Antibody Fv variants against the IS66 accessory protein TnpA

The starting design is an antibody Fv that sits across a helix and its flanking loops in TnpA, the IS66 family insertion sequence element accessory protein of Succinimonas amylolytica. Every structure and outcome here is computed, and none has been tested in the laboratory.

Target sequence, possibly one domain of the protein: MVSSSNKAIVEKYAKMLTDCAASNLSVRQYAFSHGISNSMLYKWIKIFKERISRGESFPGLVLPVISCPASPQHNPDLVEITDSPVSCQPR

Starting design: VH: QVQLVQSGAEVKKPGSSVKVSCKASGYTFTDYSIHWVRQAPGQGLEWIGWIQAGDGRTEYNEKFKGKATITADESTNTAYMELSSLRSEDTAVYYCARKSGFGGLDYWGQGTLVTVSS VL: DIQMTQSPSTLSASVGDRVTITCRSSQSITASDGINYLEWYQQKPGKAPKLLIYKASNLQSGVPARFSGSGSGTEFTLTISSLQPDDFATYYCFQPFSPPATFGQGTKVEVK

Computed backbone of the complex, before any changes:
Amino acid sequence: MVSSSNKAIVEKYAKMLTDCAASNLSVRQYAFSHGISNSMLYKWIKIFKERISRGESFPGLVLPVISCPASPQHNPDLVEITDSPVSCQPR
Amino acid sequence: QVQLVQSGAEVKKPGSSVKVSCKASGYTFTDYSIHWVRQAPGQGLEWIGWIQAGDGRTEYNEKFKGKATITADESTNTAYMELSSLRSEDTAVYYCARKSGFGGLDYWGQGTLVTVSS
Amino acid sequence: DIQMTQSPSTLSASVGDRVTITCRSSQSITASDGINYLEWYQQKPGKAPKLLIYKASNLQSGVPARFSGSGSGTEFTLTISSLQPDDFATYYCFQPFSPPATFGQGTKVEVK
């Protein structure tokens, strides 16, 4: 069980997500290529988004973009699986 | 030391099933994925699928969907691959291997020979 | 699916020779940050494969410096600068870039 307030763990996931963004691979593809958990990456994306919204700063952090489907040919959006446009809204 | 130890060789009849085990030691099992690779006699390597030991998610090569079922048991640090409805063409050596996050398949089990004959 | 094609399929060589094996992918396995998701494995009869090279050019710990890898996009090479008796084996390239992960068909390096 990993604490989201542990500085070393936060720095680990910040670097990992920034590298994922730099690769321009989807989160799913990056996880596959590196043998790591999809769900852990999405969890930390959410943690960082929530902490930033509360005014915290993470210098150097770049989060991967999770695409919202706009057409029938789309990458699966792991934020939302339904066909509802409302589900693409950030929280 | 990192080590993957597989179960022993199996001789099976067509139509039966087999479950190969891969016991991991020397590292945090849930931090790494386990890949399964087969090699038929005299043939090359073929990727079967993988499991993310930490969350149990699997992906399979389409060729092996319905044939192979990959699982993991966190309490024993053991991954499993079950092959169902065995046929003679399933005769092969089956390997498990650990995927290093930024590296490759850095540690391999010794392989398990599964022989399917009537 | 990404197909991996090696050449040659069999290579006869003598100790001391420079050996080059080529691997081609059916589509690019280079990410936007320049990382090449290409690995090289060595396998001897009756043994599990051994990782030699990851990310196209990084030498795995414990692998002799005579092994090197290069390439990007869709074309990659494994080079053995001066073949040793221990290097007679079958070599496989492998892409973990996009599922399903795939191996090349292998290149057997044998005594001339």

Binder residues carry H: for the heavy chain or L: for the light chain, while target residues have no prefix. Numbering is sequential along each chain and follows no antibody scheme.

CDR-L1 lies along Ala22, Ser23 and Leu25, and its L:Tyr37 reaches Ser33 and His34 at the end of the central helix. CDR-L3 hydrogen bonds to Gln29 and Ser33 through its backbone. H:Trp47, H:Trp50, L:Pro99 and L:Ala101 surround Phe32. CDR-H3 meets Ser33 to Gly35, and CDR-H2 follows Gly35 to Ser39, with H:Glu59 forming a salt bridge to Arg28.

1. According to the structural model, H:R57G increases binding. In CDR-H2, H:Arg57 holds its positive charge close to Arg28, whereas glycine only brushes Ser37. H:Glu59 gains contact with Phe32, although L:Ala101 leaves that ring and H:Lys99 loses Ser33 and Gly35. Relief of charge repulsion is the likely benefit, and this variant becomes the best design so far.

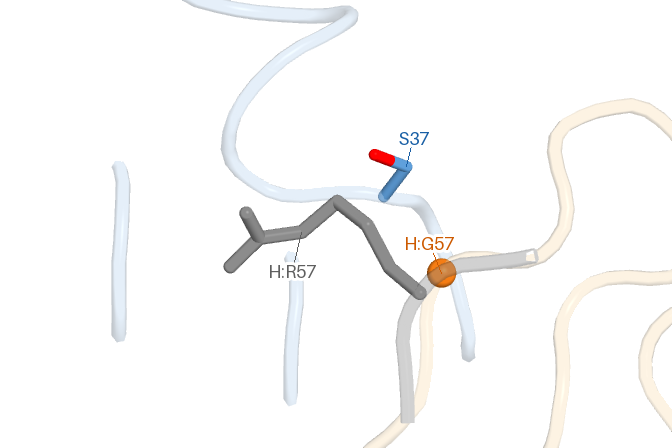
H:R57G near Ser37, with the old binder laid onto the new pose, the old side chain in gray, the new residue in orange and the target in blue. Only one of the repeated predictions is pictured each time, with dashes for its possible hydrogen bonds; some don't hold up in repeat predictions, and the text doesn't count them.

2. If H:K99R is applied, binding is predicted to go down. The CDR-H3 lysine rests against His34, while arginine instead hydrogen bonds to the Ser33 backbone, and H:Glu59 loses Phe32. The charge is unchanged, so the new bond may simply fail to repay the lost packing in this setting. The mutation is dropped.

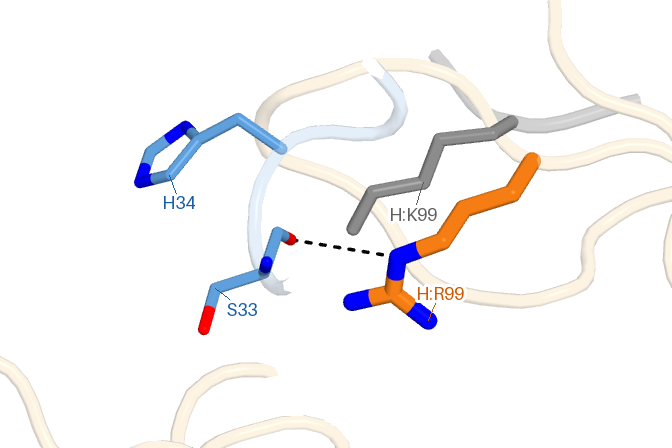
H:K99R with Ser33 and His34.

3. For L:D33P with L:F97D, the computed verdict is a large loss. Beforehand, L:Asp33 lies against Ala22 and Ser23, and L:Phe97 covers Leu25 while its backbone bonds to Gln29 and Ser33. The variant cannot be placed reliably, so its contacts are unknown. A charge facing leucine and a proline constraining CDR-L1 are both plausible causes, and neither mutation is kept.

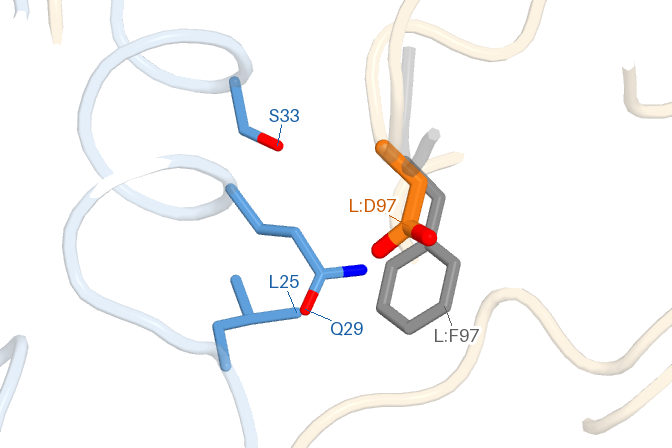
L:F97D with Leu25, Gln29 and Ser33.

4. The model predicts that L:A31K, L:D33Y and L:Y37F together sharply decrease binding. These CDR-L1 positions normally cover Ala22, Ser23 and Leu25, with L:Tyr37 also touching Ser33 and hydrogen bonding to His34. No dependable pose emerges. Phenylalanine lacks the tyrosine hydroxyl, and the other replacements add bulk, but their effects cannot be separated. All are discarded.

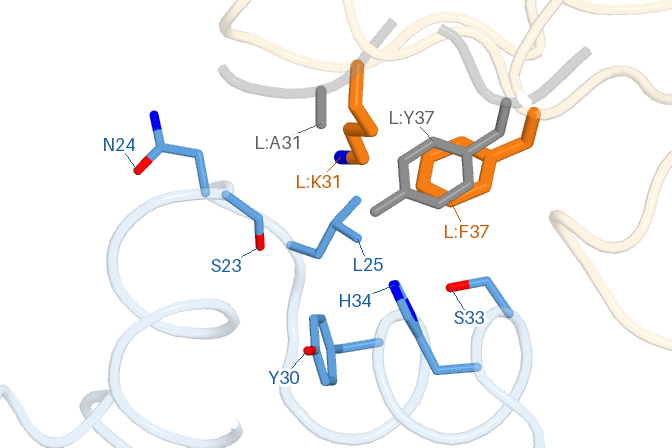
L:Y37F and L:A31K with Ser23, Asn24, Leu25, Tyr30, Ser33 and His34.

5. With H:D55S, binding is expected to go down. In CDR-H2, H:Asp55 hydrogen bonds to Ser37 and touches Met40, whereas serine only grazes Ser37. The shorter, neutral side chain is probably a poorer partner for the hydroxyl and exposed backbone amides where the next helix begins. Aspartate stays.

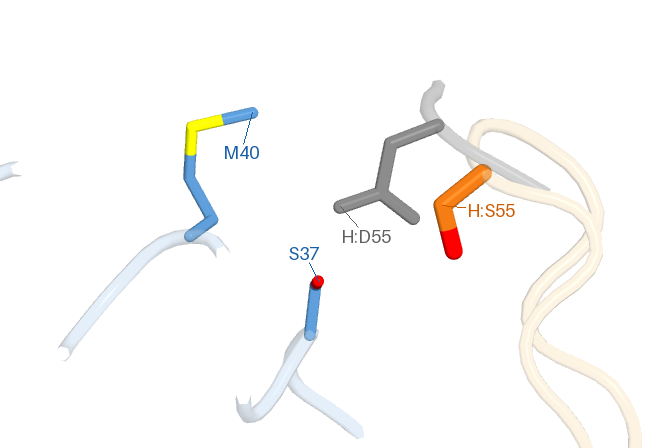
H:D55S with Ser37 and Met40.

6. For H:T30S, H:K99R and H:G101P together, the predicted verdict is a gain. H:Arg99 trades the lysine's His34 contact for a bond to the Ser33 backbone and contact with Gly35, and L:Ala101 returns to Phe32. H:Pro101 skims His34 as glycine does, and CDR-H1 position 30 has no lasting contact either way. Since H:K99R alone loses in variant 2, its companions evidently matter, perhaps because proline stiffens CDR-H3. All three are carried forward in the best design so far.

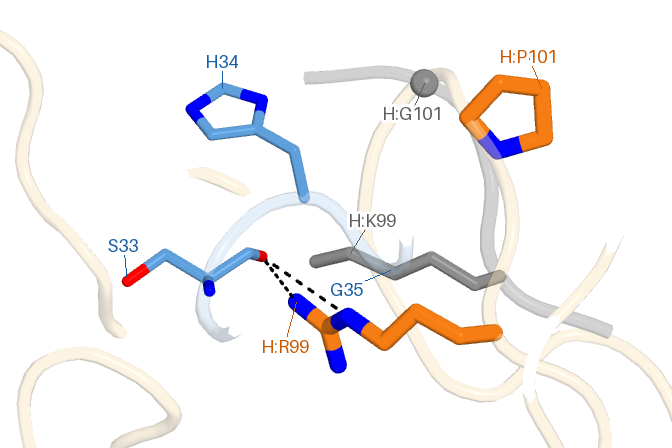
H:K99R and H:G101P with Ser33, His34 and Gly35.

7. In the structural model, L:S32Y with L:Y37P greatly decreases binding. L:Ser32 normally pairs with Ser23 backbone to backbone, and L:Tyr37 spans Leu25, Ser33 and His34. The variant has no trustworthy placement. Proline removes the ring and may distort CDR-L1, while a bulky residue at 32 could disturb the backbone pairing. Neither is retained.

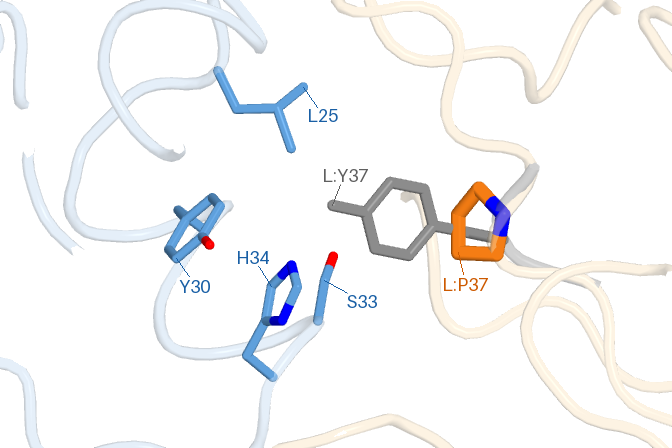
L:Y37P with Leu25, Tyr30, Ser33 and His34, the variant laid onto the earlier design's pose.

8. If H:Q52Y, L:D33L and L:P96K are applied, predicted binding stays about flat. H:Tyr52 gives up glutamine's bonds to Asn38, bonds to Lys12 and Tyr13, and lies against Ile36 and Ser37. H:Asp31 gains a salt bridge to Lys12, and H:Asp55 touches Met40. L:Leu33 shifts from Ala22 toward Asn24, and L:Lys96 keeps the backbone bond to Ser33. However, L:Ser32 loses its bond to Ser23, L:Phe97 leaves Leu25 and L:Ala101 leaves Phe32. Heavy-chain gains seem to offset light-chain losses, and the variant is set aside.

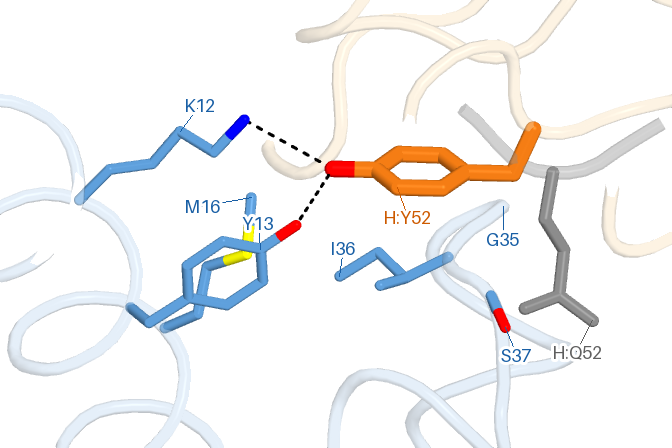
H:Q52Y with Lys12, Tyr13, Met16, Gly35, Ile36 and Ser37, the old binder laid onto the new pose.

9. For H:Q52M, H:R99L and H:P101G, the computed verdict is roughly neutral. Methionine exchanges the Asn38 bonds for contact with Ser37. Leucine rests on His34 in place of arginine's Ser33 bond and Gly35 contact, H:Gly101 has no consistent partner, and H:Trp50 loses Gly35. Nonpolar packing can apparently stand in for these hydrogen bonds in this combination. The best design so far is unchanged.

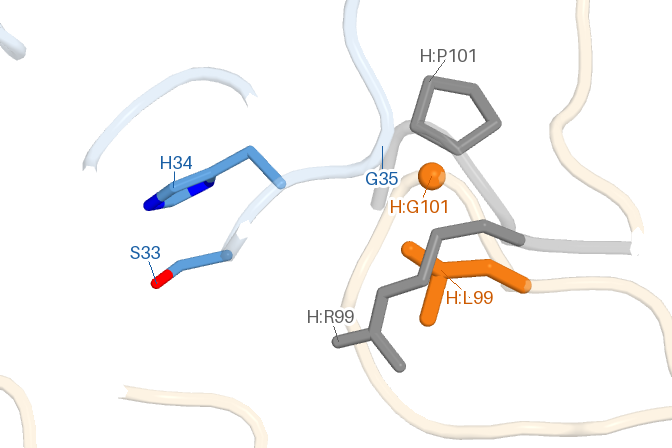
H:R99L and H:P101G with Ser33, His34 and Gly35.

10. According to the model, H:A53Y, H:D55S and L:A101K together severely decrease binding. Beforehand, H:Ala53 grazes Ser37, H:Asp55 bonds to Ser37 and Ser39, and L:Ala101 touches Phe32. The variant's pose is too uncertain to read. H:D55S already loses alone in variant 5, and tyrosine in CDR-H2 or a long, charged lysine beside Phe32 may add crowding. None is kept.

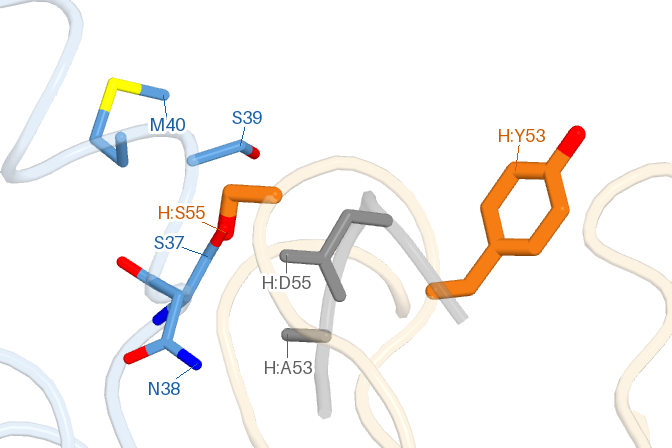
H:D55S and H:A53Y with Ser37, Asn38, Ser39 and Met40, the variant laid onto the earlier design's pose.

11. If H:A53P is applied, binding is expected to stay about level. Alanine has only a glancing contact with Ser37, and proline has no persistent contact. This CDR-H2 position seems to contribute little directly and to tolerate the backbone constraint. Alanine remains.

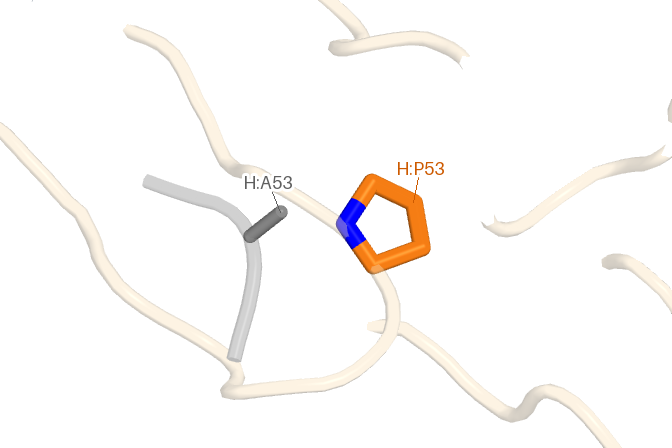
H:A53P, with no target residue close enough to be drawn.

12. For H:P101V with L:Y37L, the predicted verdict is a heavy loss. H:Pro101 only skims His34, whereas L:Tyr37 bonds to it and contacts Leu25 and Ser33. The model finds no convincing pose for the variant. Leucine cannot supply that side-chain bond, and valine may loosen CDR-H3, but neither effect is isolated. Both are dropped.

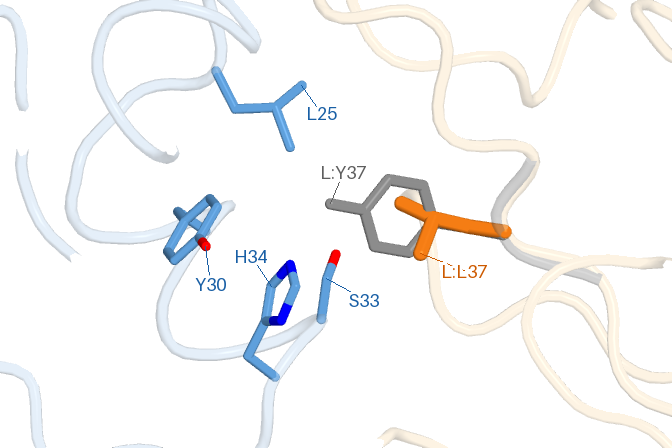
L:Y37L with Leu25, Tyr30, Ser33 and His34, the variant laid onto the earlier design's pose.

13. The structural model predicts that H:Q52M with H:S100K increases binding. Methionine again trades the Asn38 bonds for contact with Ser37, and H:Lys100, like serine, only brushes His34. Nearby in CDR-H3, H:Pro101 now meets Ile36 and H:Phe102 reaches Met16 and Tyr30, while H:Ser33 loses Gly35. The added hydrophobic packing probably explains the gain, though neither mutation can take sole credit. Both enter the best design so far.

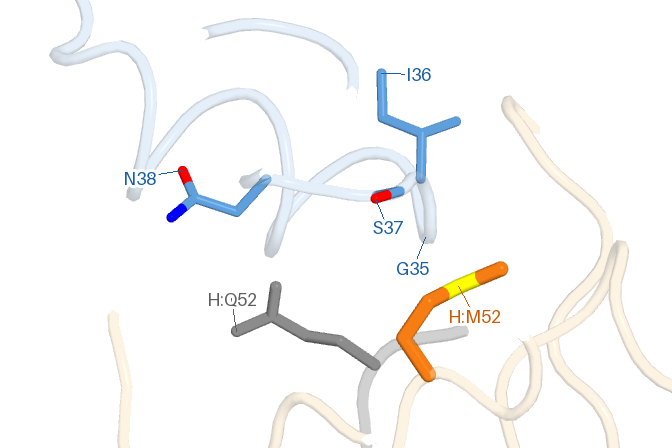
H:Q52M with Gly35, Ile36, Ser37 and Asn38.

14. With L:P96R, predicted binding goes down. Arginine keeps this CDR-L3 position's backbone bond to Ser33 and adds a bond to the Ser33 backbone. H:Arg99 gains a bond to the Phe32 backbone and contact with His34, but L:Ala101 loses Phe32. That lost packing, or the loss of proline's rigidity, may outweigh the extra hydrogen bonds. Proline stays.

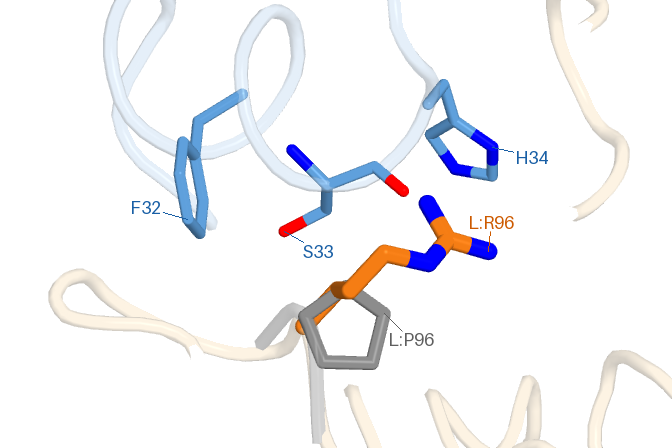
L:P96R with Phe32, Ser33 and His34.

15. For L:Y37N, L:F97W and L:S98T, the computed verdict is a large loss. Asparagine gives up tyrosine's hold on Leu25 and His34 and only grazes Ser33. Tryptophan still covers Leu25 but loses the backbone bonds to Gln29 and Ser33, while threonine, like serine, skims Gln29 and Phe32. L:Pro96 loses its Ser33 bond, L:Ala31 leaves Leu25, and L:Ser32 bonds to Ser23 through its side chain instead of its backbone. Both light-chain loops appear to slip, and the variant is discarded.

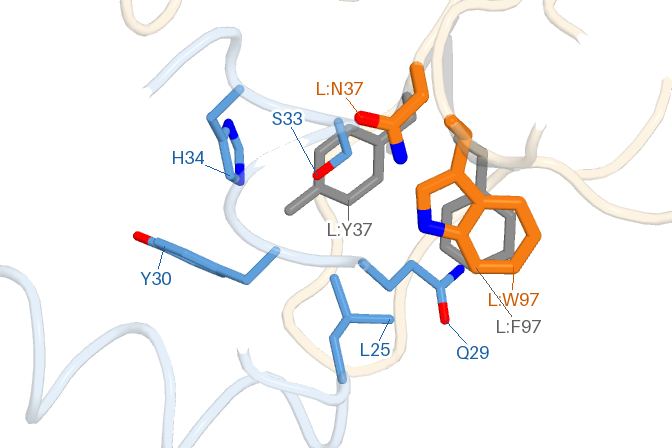
L:F97W and L:Y37N with Leu25, Gln29, Tyr30, Ser33 and His34.

16. According to the model, L:P96R with L:F97L decreases binding. Leucine keeps the Leu25 contact and the Gln29 bond, but neither position still bonds to Ser33 through its own backbone. L:Arg96 bonds to the Ser33 backbone instead, H:Arg99 gains His34, and L:Ala101 again leaves Phe32. Since L:P96R loses alone, leucine's own effect is unclear. Neither is carried forward.

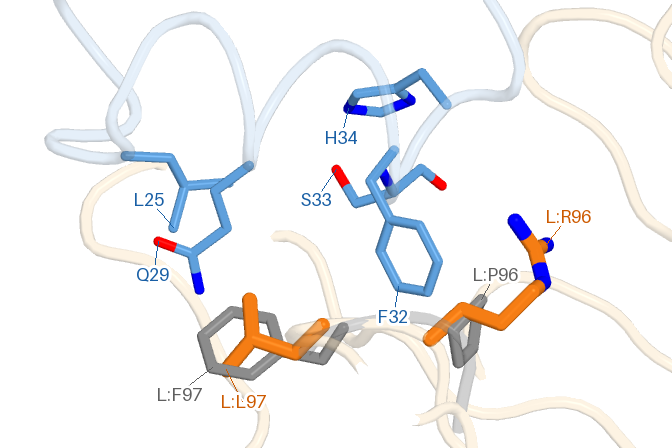
L:F97L and L:P96R with Leu25, Gln29, Phe32, Ser33 and His34.

17. If L:Y37S and L:S98Q are applied, predicted binding stays about flat. Serine retains only a faint contact with Ser33, while glutamine makes firmer contact with Gln29 and H:Arg99 gains a bond to the Phe32 backbone. L:Pro96 and L:Phe97 lose their Ser33 bonds, and H:Pro101 leaves Ile36. The contacts do not readily explain why so many losses cost so little, but L:Tyr37 is evidently replaceable in this combination. The best design so far stands.

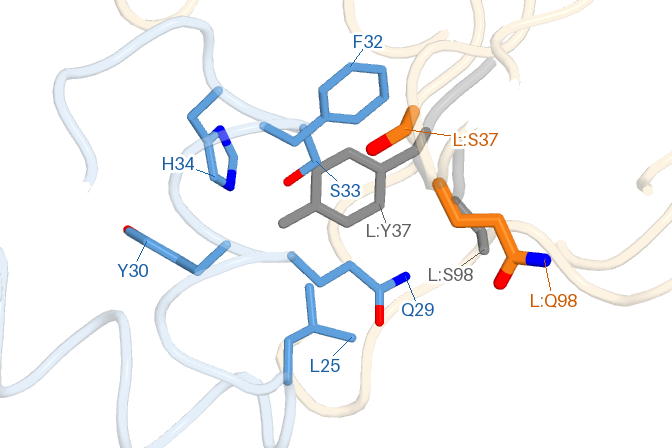
L:Y37S and L:S98Q with Leu25, Gln29, Tyr30, Phe32, Ser33 and His34.

18. For H:R99P, L:D33Y and L:Y37W, the predicted verdict is a steep loss. The original residues engage Ser23, Leu25 and Ser33 to Gly35, and without them no reliable pose is found. Proline cannot make arginine's bond to Ser33, and the larger aromatics may crowd CDR-L1. The cause remains unresolved, and all are dropped.

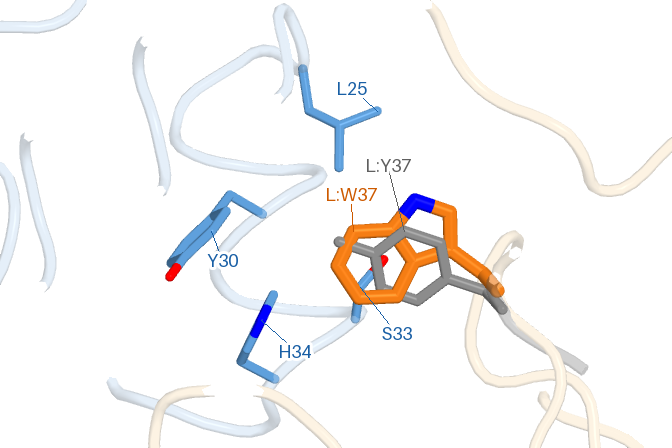
L:Y37W with Leu25, Tyr30, Ser33 and His34.

The best design overall is variant 13, which carries H:T30S, H:Q52M, H:R57G, H:K99R, H:S100K and H:G101P with an unchanged light chain. It is predicted to bind far better than the start, and its interface is modelled with confidence.

Final design: VH: QVQLVQSGAEVKKPGSSVKVSCKASGYTFSDYSIHWVRQAPGQGLEWIGWIMAGDGGTEYNEKFKGKATITADESTNTAYMELSSLRSEDTAVYYCARRKPFGGLDYWGQGTLVTVSS VL: DIQMTQSPSTLSASVGDRVTITCRSSQSITASDGINYLEWYQQKPGKAPKLLIYKASNLQSGVPARFSGSGSGTEFTLTISSLQPDDFATYYCFQPFSPPATFGQGTKVEVK

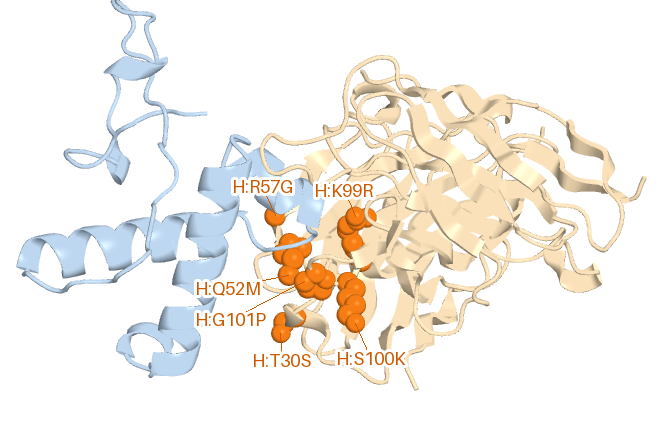
The whole final complex, with the target in pale blue, the binder in pale orange and the side chains that differ from the start as orange spheres.

The predictions favor a binder that covers the target's nonpolar side chains while hydrogen bonding around the end of the central helix. Phe32 suits aromatic and small nonpolar neighbors, here H:Trp47, H:Trp50, L:Pro99 and L:Ala101. Met16, Tyr30, His34 and Ile36 suit an aromatic such as H:Phe102, whose backbone also bonds to His34, and Leu25 suits the nonpolar cover of L:Phe97 and L:Ala31. Acidic residues fit at H:Glu59, opposite Arg28, and at H:Asp55, opposite Ser37 and Ser39. H:Met52 with H:Lys100, and H:Arg99 with H:Pro101 and H:Ser30, are supported only as combinations.

The predictions also favor preserving the backbone bonds from L:Ser32, L:Pro96 and L:Phe97. Tyrosine is the safest choice at L:37, since every variant that replaces it loses heavily except L:Y37S with L:S98Q, although none changes it alone. They argue against a positive charge at H:57 beside Arg28, serine at H:55, arginine at L:96, and combinations that put bulky residues or proline into CDR-L1. An added hydrogen bond is no assurance of better predicted binding when it comes at the expense of packing around Phe32.